Designing a minibinder against the hydrolase NudE

The starting design is a 63-residue minibinder that rests its beta sheet against strands and a loop of its target, the ADP compounds hydrolase NudE.

Target sequence: MSSFDSSSSSEQSPSEQSPADAQNGSQYLQKPQVLACQKVTRSRLFEVESLDLRFSNGEERTFERLTGSGRGAVMIVAMPDPQHVLMIREYAAGFEEYILSLPKGLVDPGEDIVTAANRELMEECGFGAHCIEPLSELSLAPNYMGHRMQVLLATDLYPKRLPGDEPEPLIVETHALEELPALLLREDFHEARAIAALYIARDKLRANDQHQDTPLL

Starting binder sequence: MVREIEEEDKDGKPVAAYAFDRGDGTVLVMYYKEDDEGEFRLKSIEIVDAEDLDDAIEEFINS

Predicted complex (target, then binder):
């Protein structure tokens, strides 16, 4: 990286840390100071920012990150019954292939994540859910983007379709959670967040079953 | 989704069935009946061989 200098150490006095500096990272991890933040380029979907940072040891580095609309995203593990999940086959333009994934989308302005999950499920799969529960929050590439995806479990499905924005109809399939290891052998099933979401849901459901024999609805 | 059916059962109540391919020659079928408030309620789910799907739906409509 030709943009980074070789570090030259300067000997400094011990940190003048007051008792009021006992915040997150004040002991051994402190967030770097943002010296400058500049827009590098912008397209319809992406914005690139350059960040000049000064770390607590005095080192200065320039990083780049992708920013987007600032909207959150949801990914839905929708279960017709306690053993099965709805999945979609969708063209992934960045990969130039159809991949097996989960229904997902952006949160609209002013929309909470439960409402967003139900709307996306209706748009992409033609079902709503009476019960929706947040499971986890995932990142994808935190070195380059601050985008976060909320994973939600949706149960007690009912038919209801909303018009979607997809250029072609999505193919909806159903798969058993217990067959996830076999799904991982498929060449079209490799989206990391979809894989993580499914295993998070399966493990949560297995933990519930260890205490009760009642099927999850 | 390989099948979406909206019909009436033997008593004239609206019913629906939604069938999804499982990738192994079987389908998962969700069966709904409309309640008195006009909301479809899930009544049952079954897995059938794809060649038996029409017969399974017909049995539900007539149940």
């Amino acid at each position: 990286m030709s943009s980074f200098d070789s570090s030259s150490s300067s000997e400094q006095s011990p940190s003048e840390q007051s008792p009021a500096d006992a915040q997150n990272g004040s002991q051994y991890l402190q967030k770097p100071q943002v010296l400058a933040c500049q827009k590098v380029t912008r397209s319809r979907l992406f914005e690139v920012e350059s960040l000049d940072l000064r770390f607590s040891n005095g080192e200065e580095r320039t990083f780049e990150r992708l920013t987007g609309s600032g909207r959150g995203a949801v990914m839905i593990v929708a279960m017709p019954d306690p053993q099965h999940v709805l999945m979609i086959r969708e063209y992934a333009a960045g990969f130039e292939e159809y991949i097996l994934s989960l229904p997902k989308g952006l949160v609209d302005p002013g929309e909470d994540i439960v409402t967003a999950a139900n709307r996306e499920l209706m748009e992409e799969c033609g079902f709503g859910a009476h019960c929706i529960e947040p499971l986890s929050e995932l990142s994808l590439a935190p070195n380059y983007m601050g985008h976060r995806m909320q994973v939600l479990l949706a149960t007690d499905l009912y038919p209801k379709r909303l018009p979607g924005d997809e250029p072609e109809p999505l193919i909806v399939e159903t798969h058993a959670l217990e067959e996830l290891p076999a799904l991982l052998l498929r060449e079209d099933f490799h989206e990391a967040r979809a894989i993580a979401a499914l295993y998070i849901a399966r493990d949560k459901l297995r933990a519930n079953d260890q205490h009760q024999d009642t099927p999850l609805l | 989704m390989v099948r979406e059916i909206e019909e009436e059962d033997k008593d004239g109540k609206p019913v629906a069935a939604y069938a999804f391919d499982r990738g192994d020659g079987t389908v998962l079928v969700m069966y709904y009946k409309e309640d008195d408030e006009g909301e479809f309620r899930l009544k049952s789910i079954e897995i059938v061989d794809a060649e038996d799907l029409d017969d399974a739906i017909e049995e539900f409509i007539n149940s």

The binder's second strand forms a backbone hydrogen bond with target Thr174, while binder Tyr18, Phe20, Met30 and Tyr32 gather around target Phe127. Every swap below is in the binder, and residues numbered 80 or higher belong to NudE. All structures and binding outcomes are computer predictions, with nothing measured.

What happens with Phe20 to Glu and Ile45 to Pro? Phe20, on strand two, lies against target Leu86, Phe127, Val172 and Thr174, and Ile45, on strand four, meets Asp81.

Prediction: The variant is a far poorer predicted binder, with no reliable placement. Charge in a greasy patch and proline in a strand could each be responsible.

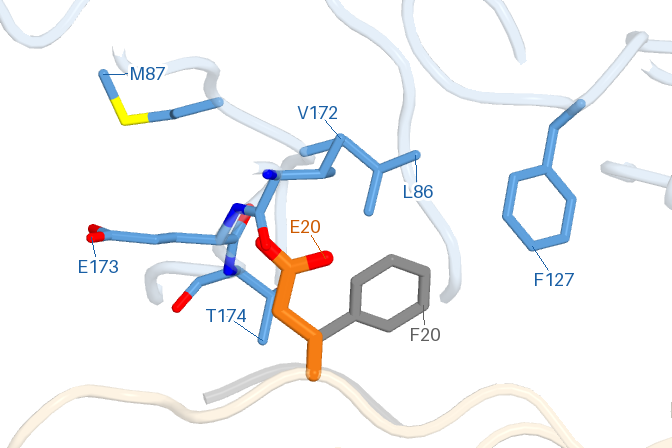
Phe20 to Glu overlaid on the earlier pose, with the old side chain gray, the new one orange and target residues, including Leu86, Phe127 and Val172, blue. Only one of the repeated predictions is pictured each time, with dashes for its possible hydrogen bonds; the description keeps to bonds found in a majority of the models.

How about Met30 to Trp with Glu34 to Leu, both on strand three? Met30 touches target Pro80 and Phe127, while Glu34 has no lasting contact.

Prediction: This is a much poorer predicted binder, and its position is uncertain. Tryptophan may be too bulky for the space flexible methionine fills.

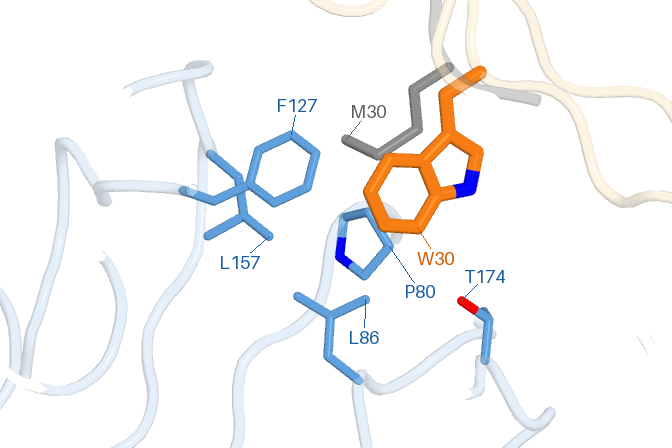
Met30 to Trp near target Pro80, Phe127 and Leu157.

What follows from Tyr32 to Ile and Ile45 to Phe? Tyr32, on strand three, contacts target Phe127, Leu157, Tyr158 and Pro159 and hydrogen bonds to the Leu157 backbone. Ile45 rests on Asp81.

Prediction: A far poorer predicted binder results, without a dependable pose. Isoleucine lacks tyrosine's ring and hydroxyl, though added bulk at 45 may also matter.

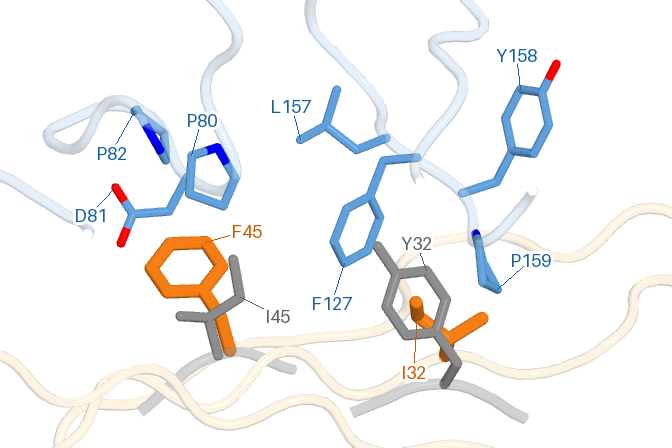
Tyr32 to Ile and Ile45 to Phe, with target Asp81, Phe127 and Leu157.

What do Met1 to Ile and Asp21 to Gln do? Met1, in the opening loop, and Asp21, on strand two, make backbone hydrogen bonds to target Val172 and Thr174 respectively.

Prediction: They give a poorer predicted binder that cannot be placed with confidence. Both new residues could make the same backbone bonds, so the contacts leave this unexplained.

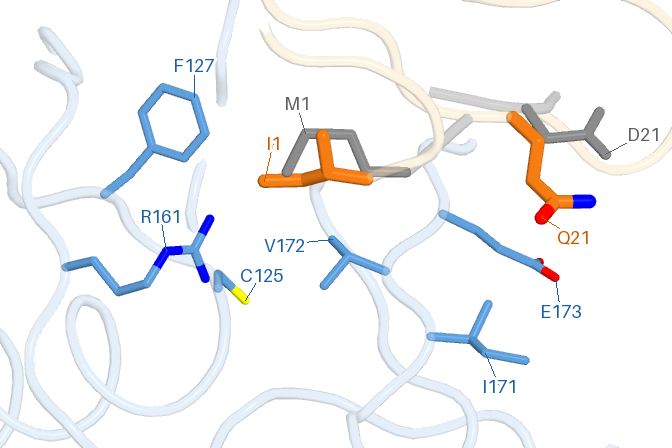
Met1 to Ile and Asp21 to Gln, with target Val172 and Glu173.

Where do Ile5 to Val and Tyr18 to Phe lead? Ile5, on strand one, has no consistent target partner, and Tyr18, on strand two, leans on Phe127 and Pro159.

Prediction: This variant is a better predicted binder and replaces the start as the parent for further swaps. Phe18 keeps both contacts, and Val5 stays off the interface. That nonpolar patch plausibly prefers a ring without a hydroxyl, although Val5 may contribute.

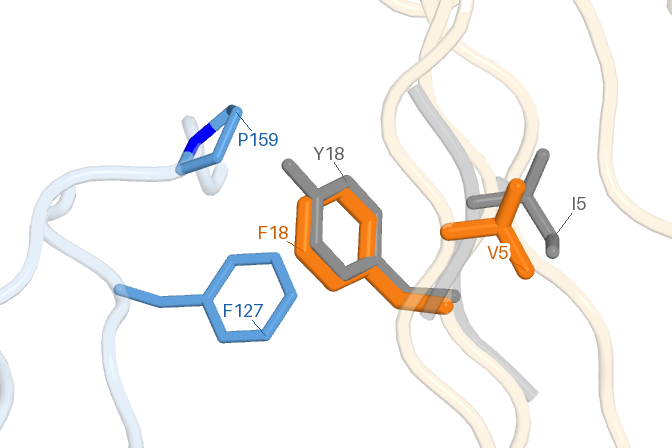
Tyr18 to Phe and Ile5 to Val, with target Phe127 and Pro159.

What if neighbouring charges trade places, Asp21 to Arg and Arg22 to Asp? Asp21 bonds to target Thr174 through its backbone, while Arg22 touches Thr174 and hydrogen bonds to His84.

Prediction: The exchange yields a better predicted binder, and both swaps are kept. Arg21 retains the backbone bond, Asp22 hydrogen bonds to Thr174, and Phe20 now also reaches Glu173. The short carboxylate may suit threonine's hydroxyl, but the two effects are not separated.

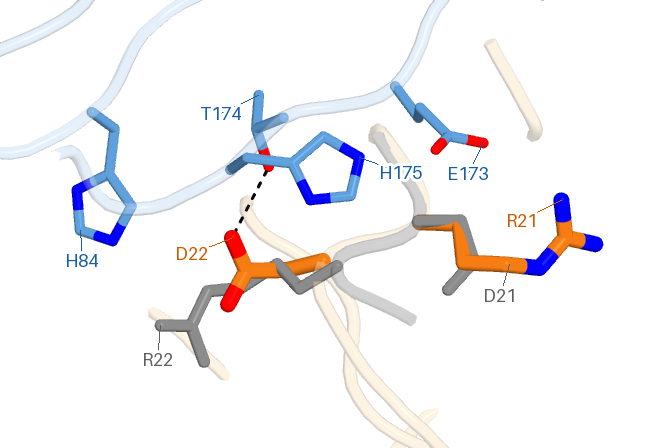
Arg22 to Asp and Asp21 to Arg beside target His84, Glu173 and Thr174.

How does the parent respond to Arg21 to Gln with Tyr32 to Ser? Arg21 pairs with the Thr174 backbone, and Tyr32 spans target Phe127 and Leu157 through Pro159.

Prediction: It becomes a much poorer predicted binder, with no settled pose. Serine is probably too short to replace the ring or reach Leu157, though Gln21 may share the blame.

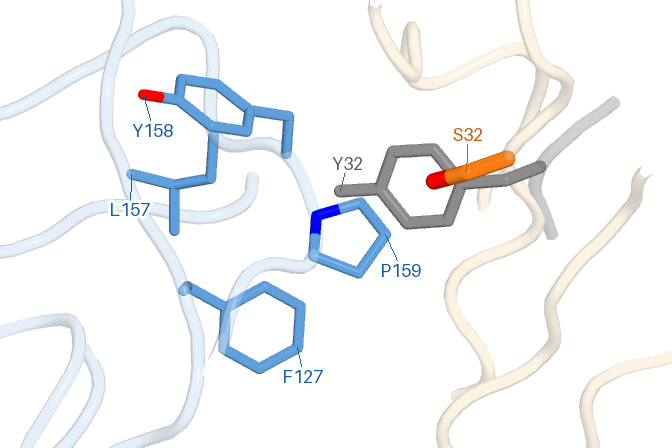
Tyr32 to Ser facing target Phe127, Leu157, Tyr158 and Pro159.

What about Phe20 to Ile and Ile45 to Phe? Phe20 covers target Leu86, Phe127 and Val172 through Thr174, and Ile45 now touches Pro80 as well as Asp81.

Prediction: The pair makes a far poorer predicted binder. Ile20 loses Leu86 and Val172, and Phe45 trades Pro80 for Pro82. Binder Met1 gives up its Val172 bond and meets Phe127, while Arg41 gains His130 and a salt bridge to Asp156. The binder seems to shift, and the new contacts apparently cannot repay the lost ones.

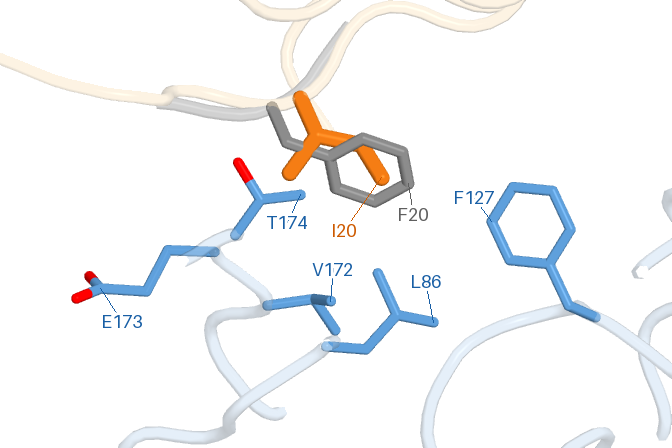
Phe20 to Ile among target Leu86, Phe127 and Val172.

What comes of Phe18 to Tyr and Asp22 to Arg, which restore two starting residues? Phe18 sits on target Phe127 and Pro159, and Asp22 bonds to Thr174.

Prediction: The result is a poorer predicted binder. Tyr18 keeps the same neighbours, Arg22 bonds to His84 instead, and binder Leu28 loses Thr174. This suggests that Phe18, Asp22 or both contributed to the earlier gains.

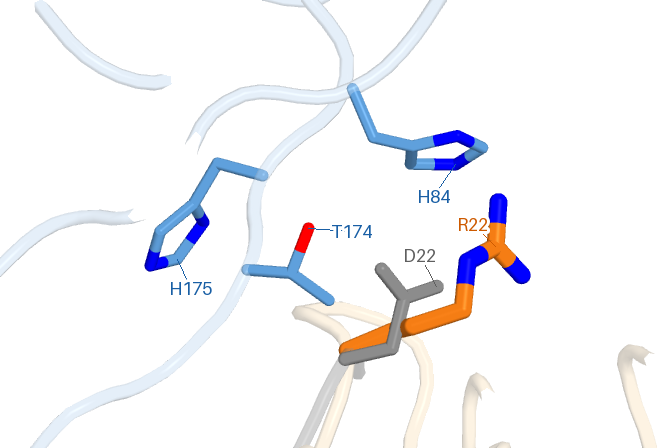
Asp22 to Arg near target His84, Thr174 and His175.

What is the effect of Glu4 to Trp and Leu42 to Met at the rim? Glu4, on strand one, only grazes target Arg161, as Leu42, on strand four, does Pro80.

Prediction: This variant is a poorer predicted binder. Trp4 finds no stable partner, Met42 brushes Pro80 and Leu157, and binder Leu28 and Ile47 pick up Pro80 and His84 respectively. These contacts do not explain the decline.

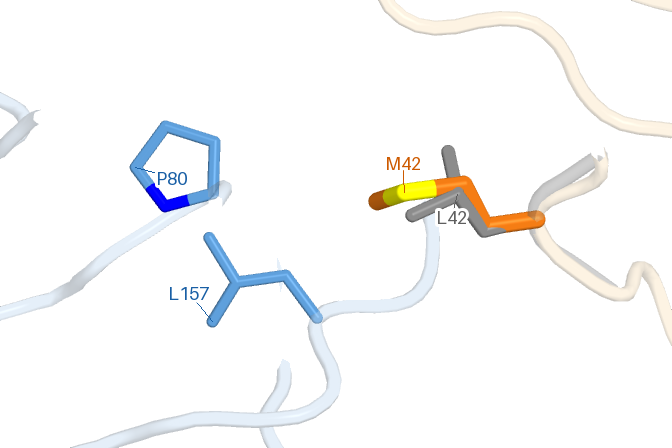
Leu42 to Met beside target Pro80 and Leu157.

How do Tyr32 to Leu and Phe40 to Tyr fare? Tyr32 lies across target Phe127 and Leu157 through Pro159, and Phe40, on strand four, also touches Pro159.

Prediction: They produce a far poorer predicted binder whose placement is unclear. Leucine's greasiness may be no substitute for a hydrogen-bonding ring, and the added hydroxyl at 40 could also interfere.

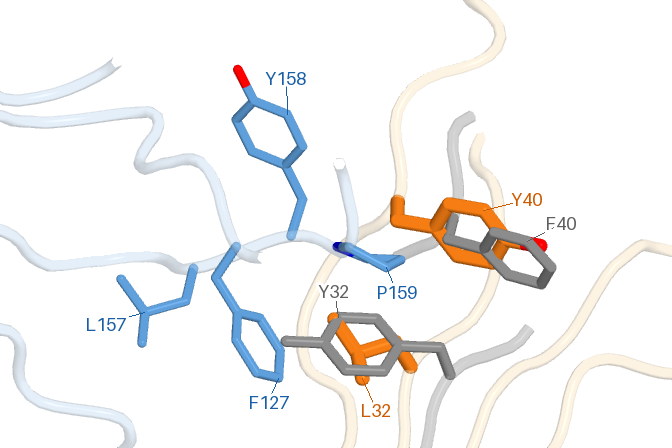
Tyr32 to Leu and Phe40 to Tyr around target Phe127, Leu157 and Pro159.

What happens with Arg21 to Asp and Ile45 to Thr? Arg21 holds the backbone bond to target Thr174, and Ile45 lies against the loop residues Pro80 and Asp81.

Prediction: A better predicted binder emerges and becomes the parent. Thr45 both touches and hydrogen bonds to Asp81, and Asp21 keeps the backbone bond despite sitting near the like-charged Glu173. Binder Asp22 adds packing against Thr174, and Ile47 meets His84. A hydroxyl likely suits the acidic loop, though neither swap is tested alone.

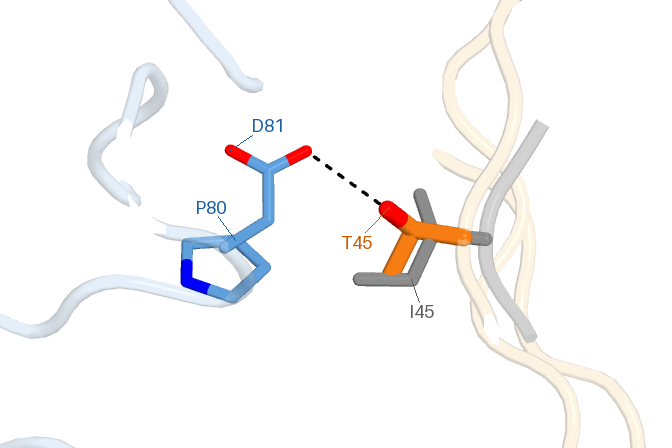
Ile45 to Thr beside target Pro80 and Asp81.

What do Phe18 to Tyr and Phe20 to Ile do here? Both rings touch target Phe127, with Phe18 also on Pro159 and Phe20 on Leu86 and Val172 through Thr174.

Prediction: Together they give a poorer predicted binder. Tyr18 keeps its partners, while Ile20 gains a backbone hydrogen bond to Thr174 but again loses Leu86. Binder Met1 and Asp22 lose their hydrogen bonds, although Asp21 no longer crowds Glu173. Isoleucine probably fills this patch less fully than phenylalanine.

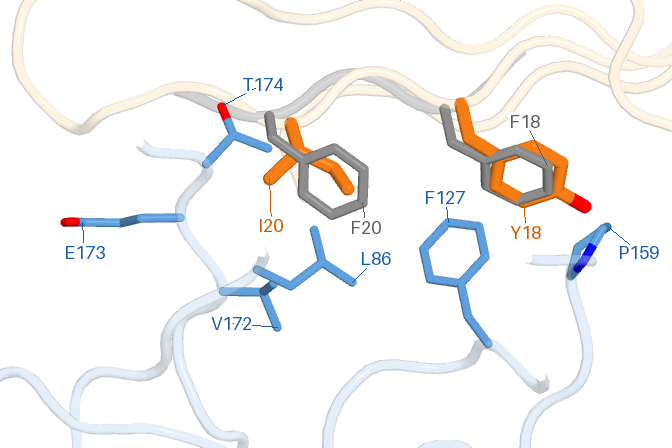
Phe20 to Ile and Phe18 to Tyr, with target Leu86, Phe127 and Pro159.

What follows from Tyr32 to Phe and Thr45 to Ala? The old side chains hydrogen bond to the target's Leu157 backbone and Asp81 respectively.

Prediction: This is a much poorer predicted binder, lacking a trustworthy pose. Since the ring at 32 remains, one or both hydroxyls likely matter.

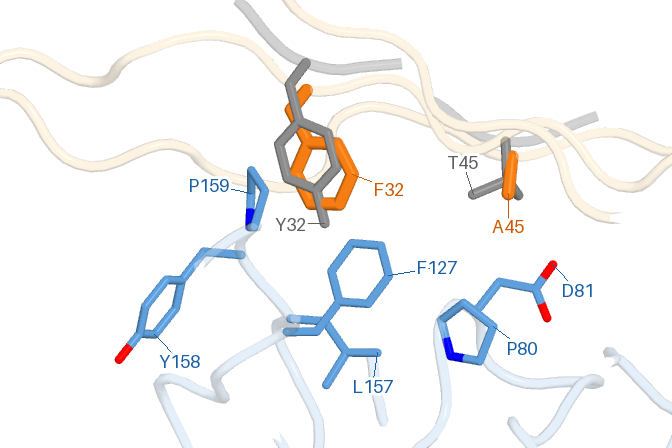
Tyr32 to Phe and Thr45 to Ala, with target Asp81, Phe127 and Leu157.

How about Asp22 to Ala and Arg41 to Val? Asp22 touches and bonds to target Thr174, while Arg41, on strand four, skims His130.

Prediction: The variant is a poorer predicted binder. Ala22 hardly reaches Thr174, Val41 has no persistent contact, and binder Phe20 and Asp21 part from Glu173. The missing hydrogen bond is a plausible cause, though Val41 may contribute.

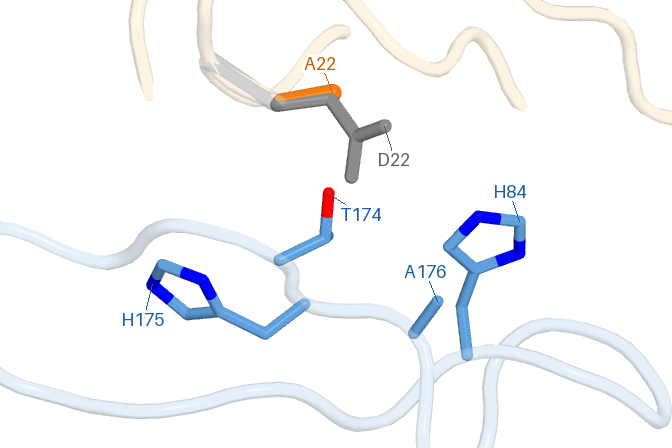
Asp22 to Ala near target His84, Thr174 and His175.

The best design carries Ile5 to Val, Tyr18 to Phe, Arg22 to Asp and Ile45 to Thr, with position 21 back at Asp. It is a far better predicted binder than the start, with a confidently modelled interface.

Final binder sequence: MVREVEEEDKDGKPVAAFAFDDGDGTVLVMYYKEDDEGEFRLKSTEIVDAEDLDDAIEEFINS

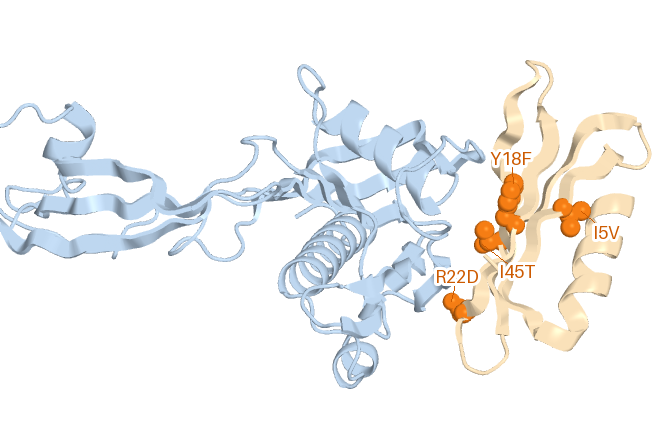
The final complex, with NudE pale blue, the binder pale orange and side chains that differ from the start as orange spheres.

Against NudE, the predictions favor a largely aromatic cluster around target Phe127 and Pro159: phenylalanine at binder positions 18, 20 and 40, methionine at 30, and tyrosine at 32 to bond with the Leu157 backbone. Every variant replacing that tyrosine is a far poorer predicted binder. Around the cluster, they favor short hydrogen-bonding side chains, Asp22 for target Thr174 and Thr45 for Asp81, along with backbone bonds from positions 1 and 21, where 21 accepts either Asp or Arg. They disfavor charge or a shorter branched side chain at 20, tryptophan at 30, and proline or a large ring at 45. Because the swaps come in pairs, each single-position preference remains an inference.